Interviewer: The target is a Rieske domain-containing protein from Cytophagales.

Target sequence: MAKKELKWYKIFASTEDANKQVPLNTTKRARIGTQKVCIAHTSEGFFAVDDECTHMRASLTNGRLNNFSEVVCPWHDYRFCLKTGAEKSGKNTTPLETHKIEEREDGIYLGLYKNPKPPQRDEFSY

Starting binder: QRRLLRRARERAEALLEEEFGTTDFELTLQIVENPDVEEGAFVEFDNGGDDDSDRTYVFAILVDGRPIWVQARRRQ

The predicted pose of the binder on its target:
């Protein structure tokens, strides 16, 4: 089994910043390299899931949220639980991958499991 | 700390100018003290479209060996 490591990305400066950037009942897409994540803000807090619907890869950021902390795909109305990734309308599709998100005192953090970065010369030149 | 952040702002603006051809961003900078935050991470936020007028960029830079978290919002 390939070993992945949990990496944390500070994505918002504070909960107040997060509330401003992603108001209640809205979404925002985060892109890290080739990985796309839908950040969703419901009455239960912030959730992170893969942005691509598992049916036909529509962007879930372009979808809707409902009162059950589910994101609804804009193309064919697939509904995914933000807590588990399970599709809730009874359609037979692969569950959505969920990602860790934490509200800390010093900001909001997105946790992603990544392959270890190989050793490199310092490419951050500025 | 204020000198460090001033230098960090200058470096962040230089990076943004090189990458996007402008420094017309509203910047928030913070010294990172959480060891879980990866230096050099680059996160781009949008609302699901390709229009860069609503994008926010988040990255870390090194100033005097210390990682500085940068949030850059495009001014429009």
């Amino acid at each position: 089994m390939a070993k992945k490591e949990l990496k944390w990305y500070k994505i918002f400066a504070s909960t107040e910043d997060a509330n401003k950037q992603v108001p209640l009942n809205t979404t925002k897409r985060a892109r890290i390299g080739t990985q796309k994540v839908c950040i969703a803000h419901t009455s239960e807090g912030f959730f992170a899931v893969d942005d691509e619907c598992t049916h036909m890869r529509a962007s879930l950021t372009n979808g809707r949220l409902n009162n059950f902390s589910e994101v609804v795909c804009p193309w064919h109305d697939y509904r995914f639980c933000l807590k588990t990734g399970a599709e809730k309308s009874g359609k037979n599709t692969t569950p959505l991958e969920t990602h860790k998100i934490e509200e800390r005192e010093d900001g909001i953090y997105l946790g992603l499991y990544k392959n270890p970065k190989p050793p490199q010369r310092d490419e951050f030149s500025y | 700390q204020r000198r460090l952040l001033r230098r960090a702002r200058e470096r962040a603006e230089a990076l943004l100018e090189e990458e996007f051809g402008t420094t017309d961003f509203e910047l928030t900078l913070q010294i990172v003290e959480n060891p879980d935050v990866e230096e050099g991470a680059f996160v781009e936020f949008d609302n699901g479209g390709d229009d860069d007028s609503d994008r926010t960029y988040v990255f870390a830079i090194l100033v005097d060996g210390r990682p500085i978290w940068v949030q850059a919002r495009r001014r429009q």

Structures and binding outcomes alike are computer predictions rather than measurements.

What happens on swapping the binder's arginine 11 to alanine?

Designer: Arg11 sits in the helix, with no lasting target contact. The swap is predicted to be neutral. Alanine makes no steady contact either, although binder Gln71 gains hydrogen bonds to target Asp17 and Gln21.

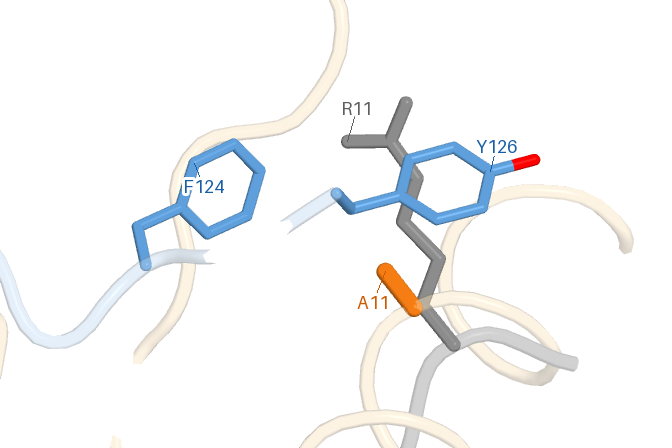
Arginine 11 to alanine, with the old side chain gray, the new one orange, and target Phe124 and Tyr126 blue. Each close-up shows one of several predicted models, with close polar atoms joined by dashes; the description keeps to bonds found in a majority of the models.

Interviewer: And glutamate 44 to alanine?

Designer: In the binder's second strand, Glu44 meets target Arg31 through a backbone hydrogen bond, packing and a salt bridge. Predicted affinity hardly changes. Only the backbone bond survives there, suggesting the side chain is dispensable in this design.

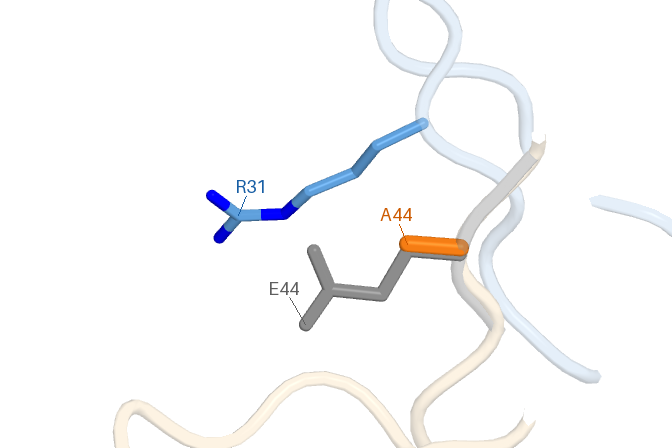
Glutamate 44 to alanine, with target Arg31.

Interviewer: What about arginine 11 to methionine?

Designer: This replaces the same unengaged arginine, and predicted binding stays level. Methionine's flexible, hydrophobic side chain finds no steady partner on the target.

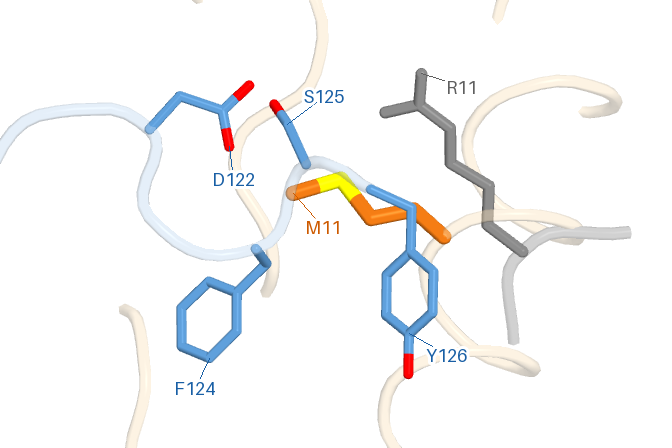
Arginine 11 to methionine, with target Asp122, Phe124, Ser125 and Tyr126.

Interviewer: Arginine 73 to serine?

Designer: Arg73, in the binder's fourth strand, only grazes target Gln21. The variant is predicted to be neutral, so the starting design remains in place. Serine has no lasting contact, and so marginal a touch probably contributes little.

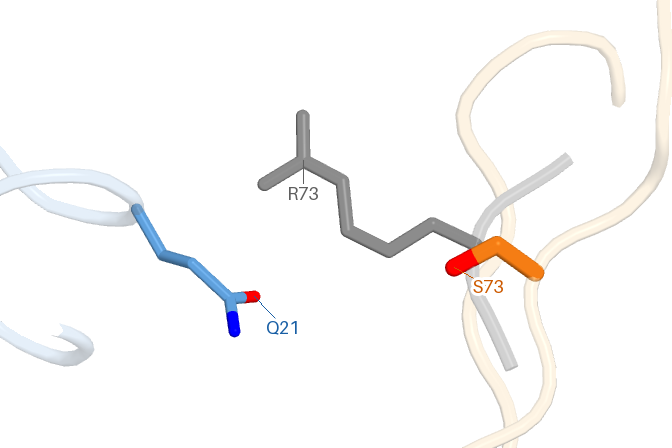
Arginine 73 to serine, with target Gln21.

Interviewer: How does leucine 15 to phenylalanine fare?

Designer: Leu15 lies in the binder's helix without consistently touching the target. Predicted affinity increases, and this becomes the best design so far, carrying Phe15 forward. The ring has no steady target contact either, while binder Gln71 gains a hydrogen bond to target Asp17. That bond also appears in a neutral variant, so the contacts don't explain the gain.

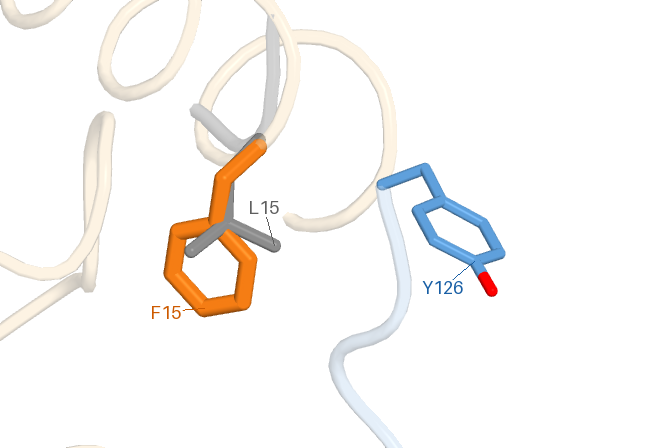
Leucine 15 to phenylalanine, with target Tyr126.

Interviewer: What does glutamate 44 to alanine do on that background?

Designer: Here binder Glu44 makes only its backbone hydrogen bond with target Arg31. Predicted binding is weaker. Alanine keeps that bond, but binder Trp69 loses contact with target Ile11, so the cost may be indirect. A swap that is neutral in one design needn't be neutral in another.

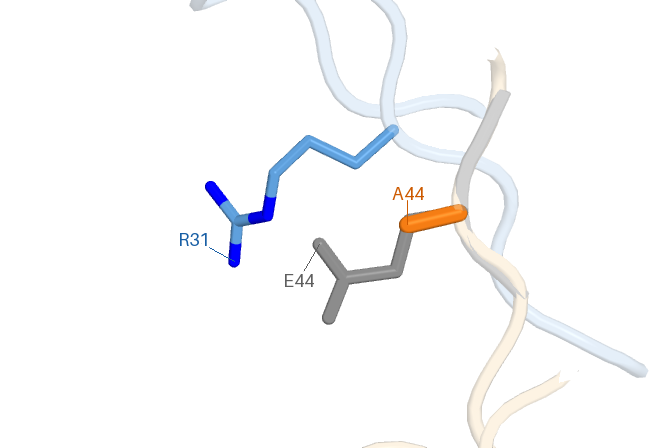
Glutamate 44 to alanine, with target Arg31.

Interviewer: And phenylalanine 42 to aspartate?

Designer: Phe42, in the binder's second strand, just brushes target Arg31 and Ile32. Predicted affinity decreases sharply. Aspartate brushes those and target Gly33, while binder Gln30 loses contact with target Ala13. Such small changes hardly explain the drop; perhaps the ring supports the binder's own fold.

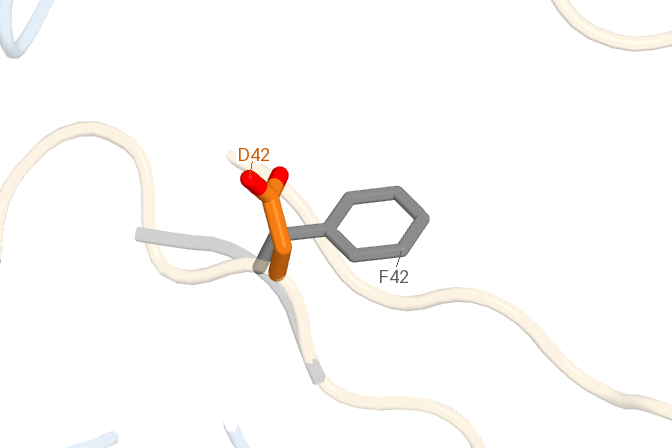
Phenylalanine 42 to aspartate, with no target residue near enough to draw.

Interviewer: What about tryptophan 69 to glutamate?

Designer: From the binder's fourth strand, Trp69 lies against target Lys10, Ile11, Phe12 and Ala13, and hydrogen-bonds to the Lys10 backbone. The swap is predicted to be strongly deleterious. The binder can no longer be placed reliably on the target, plausibly because a smaller, charged group cannot replace that broad ring.

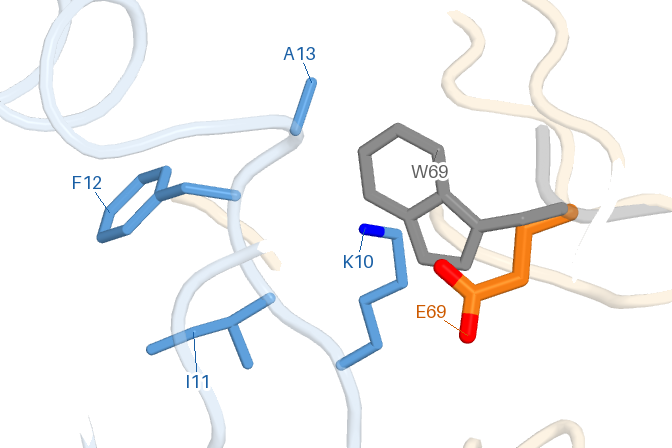
Tryptophan 69 to glutamate, overlaid on the earlier pose, with target Lys10 through Ala13.

Interviewer: And tryptophan 69 to valine?

Designer: This removes the same ring from target Lys10 through Ala13, and predicted binding is much weaker. Valine reaches only Lys10 and lacks the hydrogen bond, so being hydrophobic is apparently not enough.

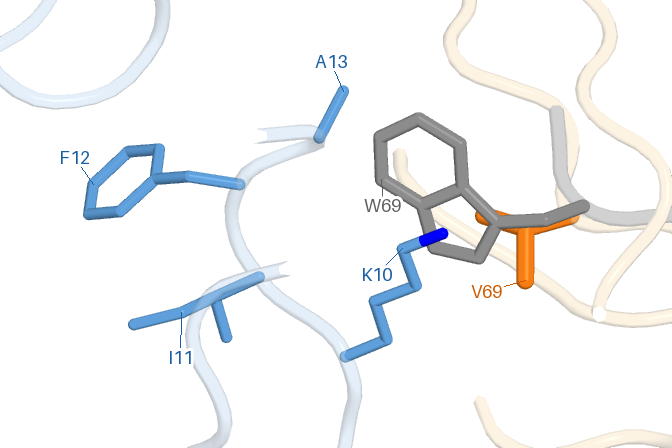
Tryptophan 69 to valine, with target Lys10 through Ala13.

Interviewer: How about aspartate 46 to glutamine?

Designer: Asp46, in the binder's second strand, pairs backbones with target Arg29, rests against it and forms a salt bridge. Predicted affinity decreases. Glutamine keeps the pairing and packing, which points to the missing charge, though binder Trp69 and Gln71 also lose contacts.

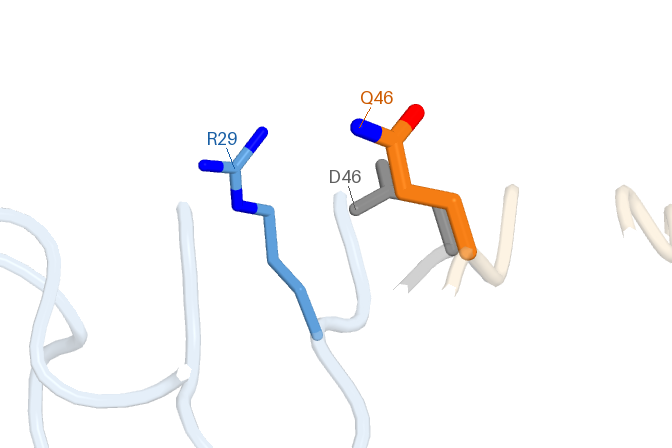
Aspartate 46 to glutamine, with target Arg29.

Interviewer: Glycine 49 to tyrosine?

Designer: This binder loop residue hydrogen-bonds through its backbone to target Arg29. The predicted effect is neutral, and the swap is not kept. Tyrosine trades that bond for packing against target Asn62, while binder Asp50 gains a salt bridge to target Arg29. Gains and losses may cancel.

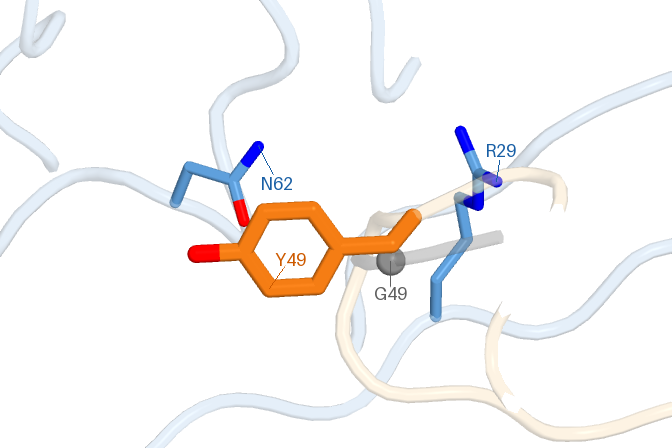
Glycine 49 to tyrosine, with target Arg29 and Asn62.

Interviewer: What comes of aspartate 46 to proline?

Designer: Binder Asp46 holds target Arg29 by backbone pairing, packing and charge. Predicted binding becomes far weaker. Proline retains only the packing, having neither a charge nor a backbone amide hydrogen. Broken strand pairing probably explains why it fares worse than glutamine.

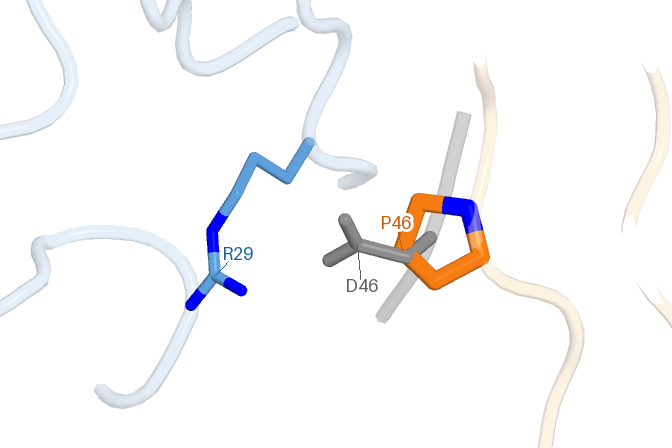
Aspartate 46 to proline, with target Arg29.

Interviewer: And valine 43 to tryptophan?

Designer: Val43, in the binder's second strand, nestles against target Tyr9 and Ile32. Predicted affinity falls steeply. Tryptophan additionally reaches target Lys10 and Ile11, but binder Asn47 and Gly48 lose their hydrogen bonds to target Lys28 and Asn62, and binder Trp69 leaves Ile11. The extra bulk seems to disturb the surrounding fit.

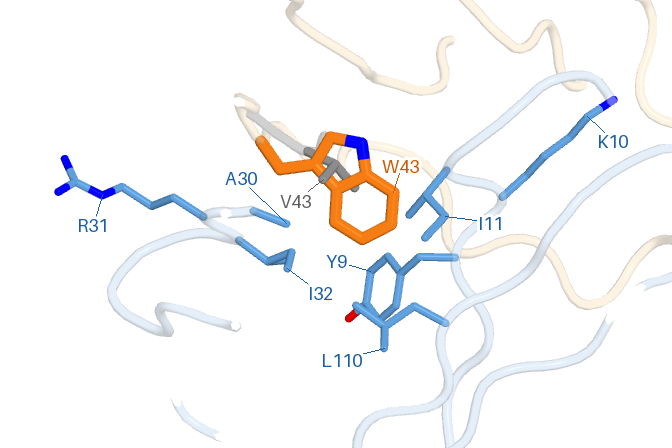
Valine 43 to tryptophan, with target residues including Tyr9, Lys10, Ile11 and Ile32.

Interviewer: What about phenylalanine 45 to asparagine?

Designer: On the same binder strand, Phe45 sits against target Ile11, Lys28 and Ala30. The swap is predicted to be highly deleterious. Asparagine still touches Lys28 and hydrogen-bonds to the Ile11 backbone, but the binder shifts and loses packing elsewhere. A small polar amide is likely a poor match for this largely nonpolar patch.

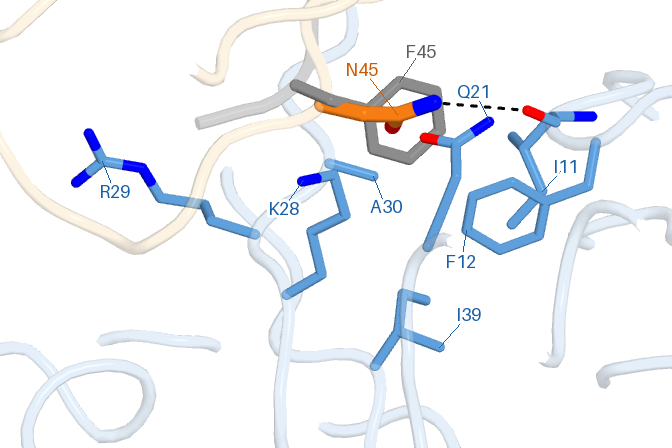
Phenylalanine 45 to asparagine, with target residues including Ile11, Lys28 and Ala30.

Interviewer: And phenylalanine 45 to leucine?

Designer: Again the ring being replaced touches target Ile11, Lys28 and Ala30. This is predicted to be beneficial, and Leu45 joins Phe15 in the best design so far. Leucine contacts target Phe12, Lys28 and Ala30, and binder Gln71 gains a hydrogen bond to the backbone of target Ile11. A smaller side chain that stays hydrophobic may let the surfaces settle together better.

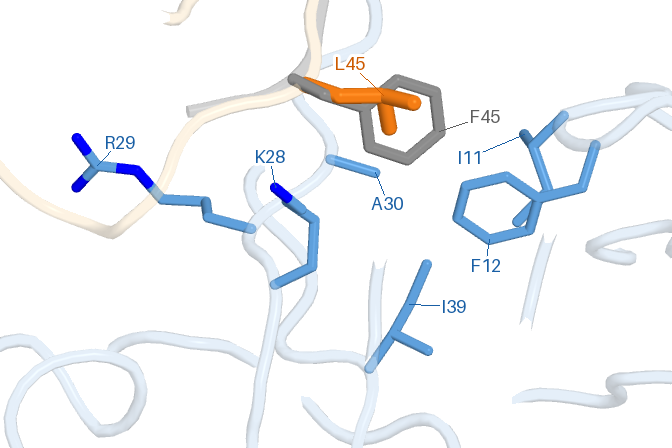
Phenylalanine 45 to leucine, with target residues including Ile11, Phe12, Lys28 and Ala30.

Interviewer: How does tryptophan 69 to phenylalanine fare?

Designer: Binder Trp69 still covers target Lys10 through Ala13 and bonds to the Lys10 backbone. Predicted binding is weaker. Phenylalanine covers the same residues but cannot donate that hydrogen bond, and binder Gln71 loses its bond to target Gln21. Together with the glutamate and valine variants, this suggests that both the broad ring and its NH group matter.

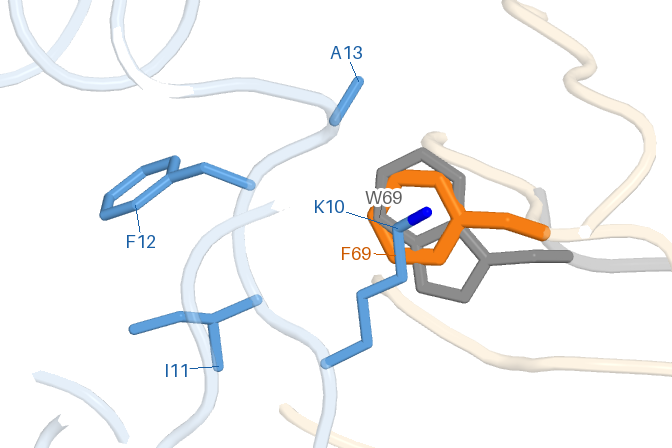
Tryptophan 69 to phenylalanine, with target Lys10 through Ala13.

Interviewer: What does arginine 11 to alanine do now?

Designer: Binder Arg11 still has no stable partner on the target. Predicted affinity is essentially unchanged, so arginine stays. Alanine is equally unengaged, consistent with this position contributing little to the interface.

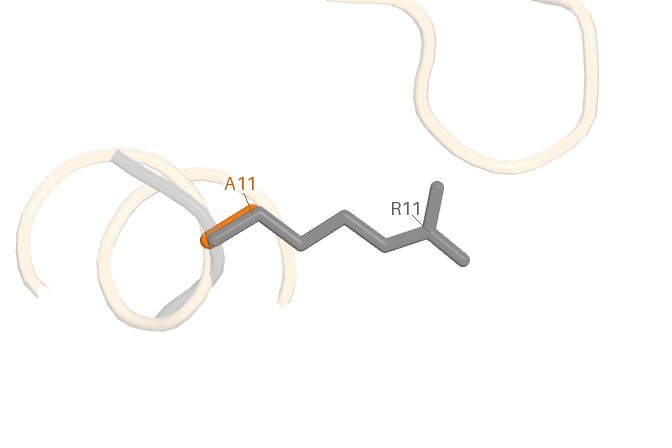
Arginine 11 to alanine, with no target residue near enough to draw.

Interviewer: And glutamate 38 to aspartate?

Designer: Glu38, in a binder loop, forms a salt bridge with target Lys7. The swap is predicted to be neutral and is not carried forward. The shorter aspartate only skims Lys7, so that bridge appears to add little.

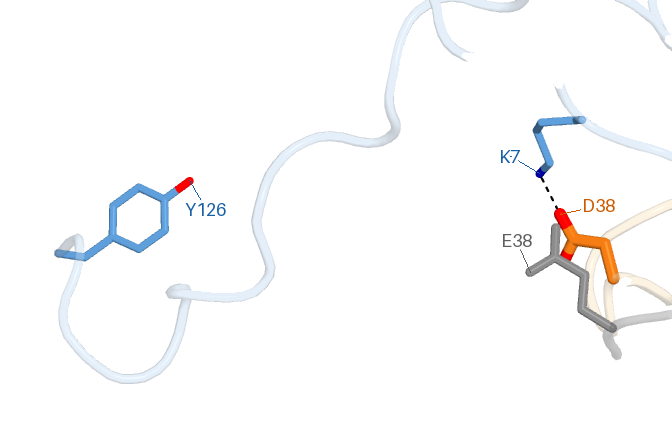
Glutamate 38 to aspartate, with target Lys7 and Tyr126.

Interviewer: Which design is best overall?

Designer: The one combining leucine 15 to phenylalanine with phenylalanine 45 to leucine. Its predicted binding is much stronger than the starting design's, and its interface is modelled with confidence.

Final sequence: QRRLLRRARERAEAFLEEEFGTTDFELTLQIVENPDVEEGAFVELDNGGDDDSDRTYVFAILVDGRPIWVQARRRQ

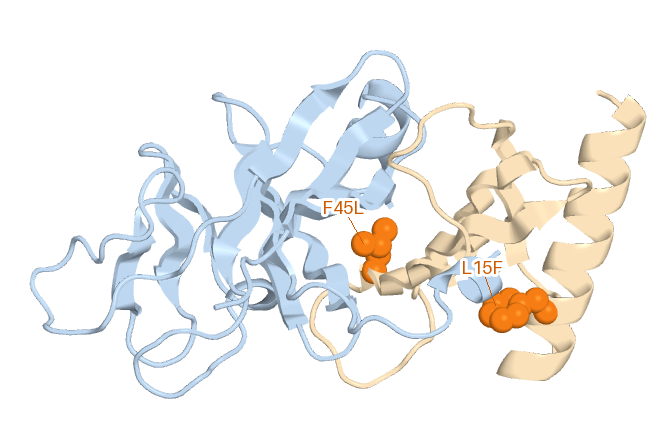
The whole final complex, with the target pale blue, the binder pale orange, and side chains that differ from the start as orange spheres.

Interviewer: What does this target want from a binder?

Designer: The predictions favor a strand whose positions 44 and 46 pair backbones with target Arg31 and Arg29. Acidic side chains suit both, although the benefit of binder Glu44 depends on the background. The same strand does best with modest hydrophobic groups: valine at 43, against target Tyr9 and Ile32, and leucine at 45, against target Phe12, Lys28 and Ala30.

At binder position 69, they favor tryptophan, which spans target Lys10 through Ala13 and donates a hydrogen bond to the backbone. Phenylalanine is preferred at binder positions 15 and 42, for reasons the contacts leave open, while 11, 38, 49 and 73 tolerate the swaps tried.

The predictions argue against proline or loss of charge at 46, tryptophan's bulk at 43, a polar amide at 45, aspartate at 42, and smaller substitutes for the binder's Trp69.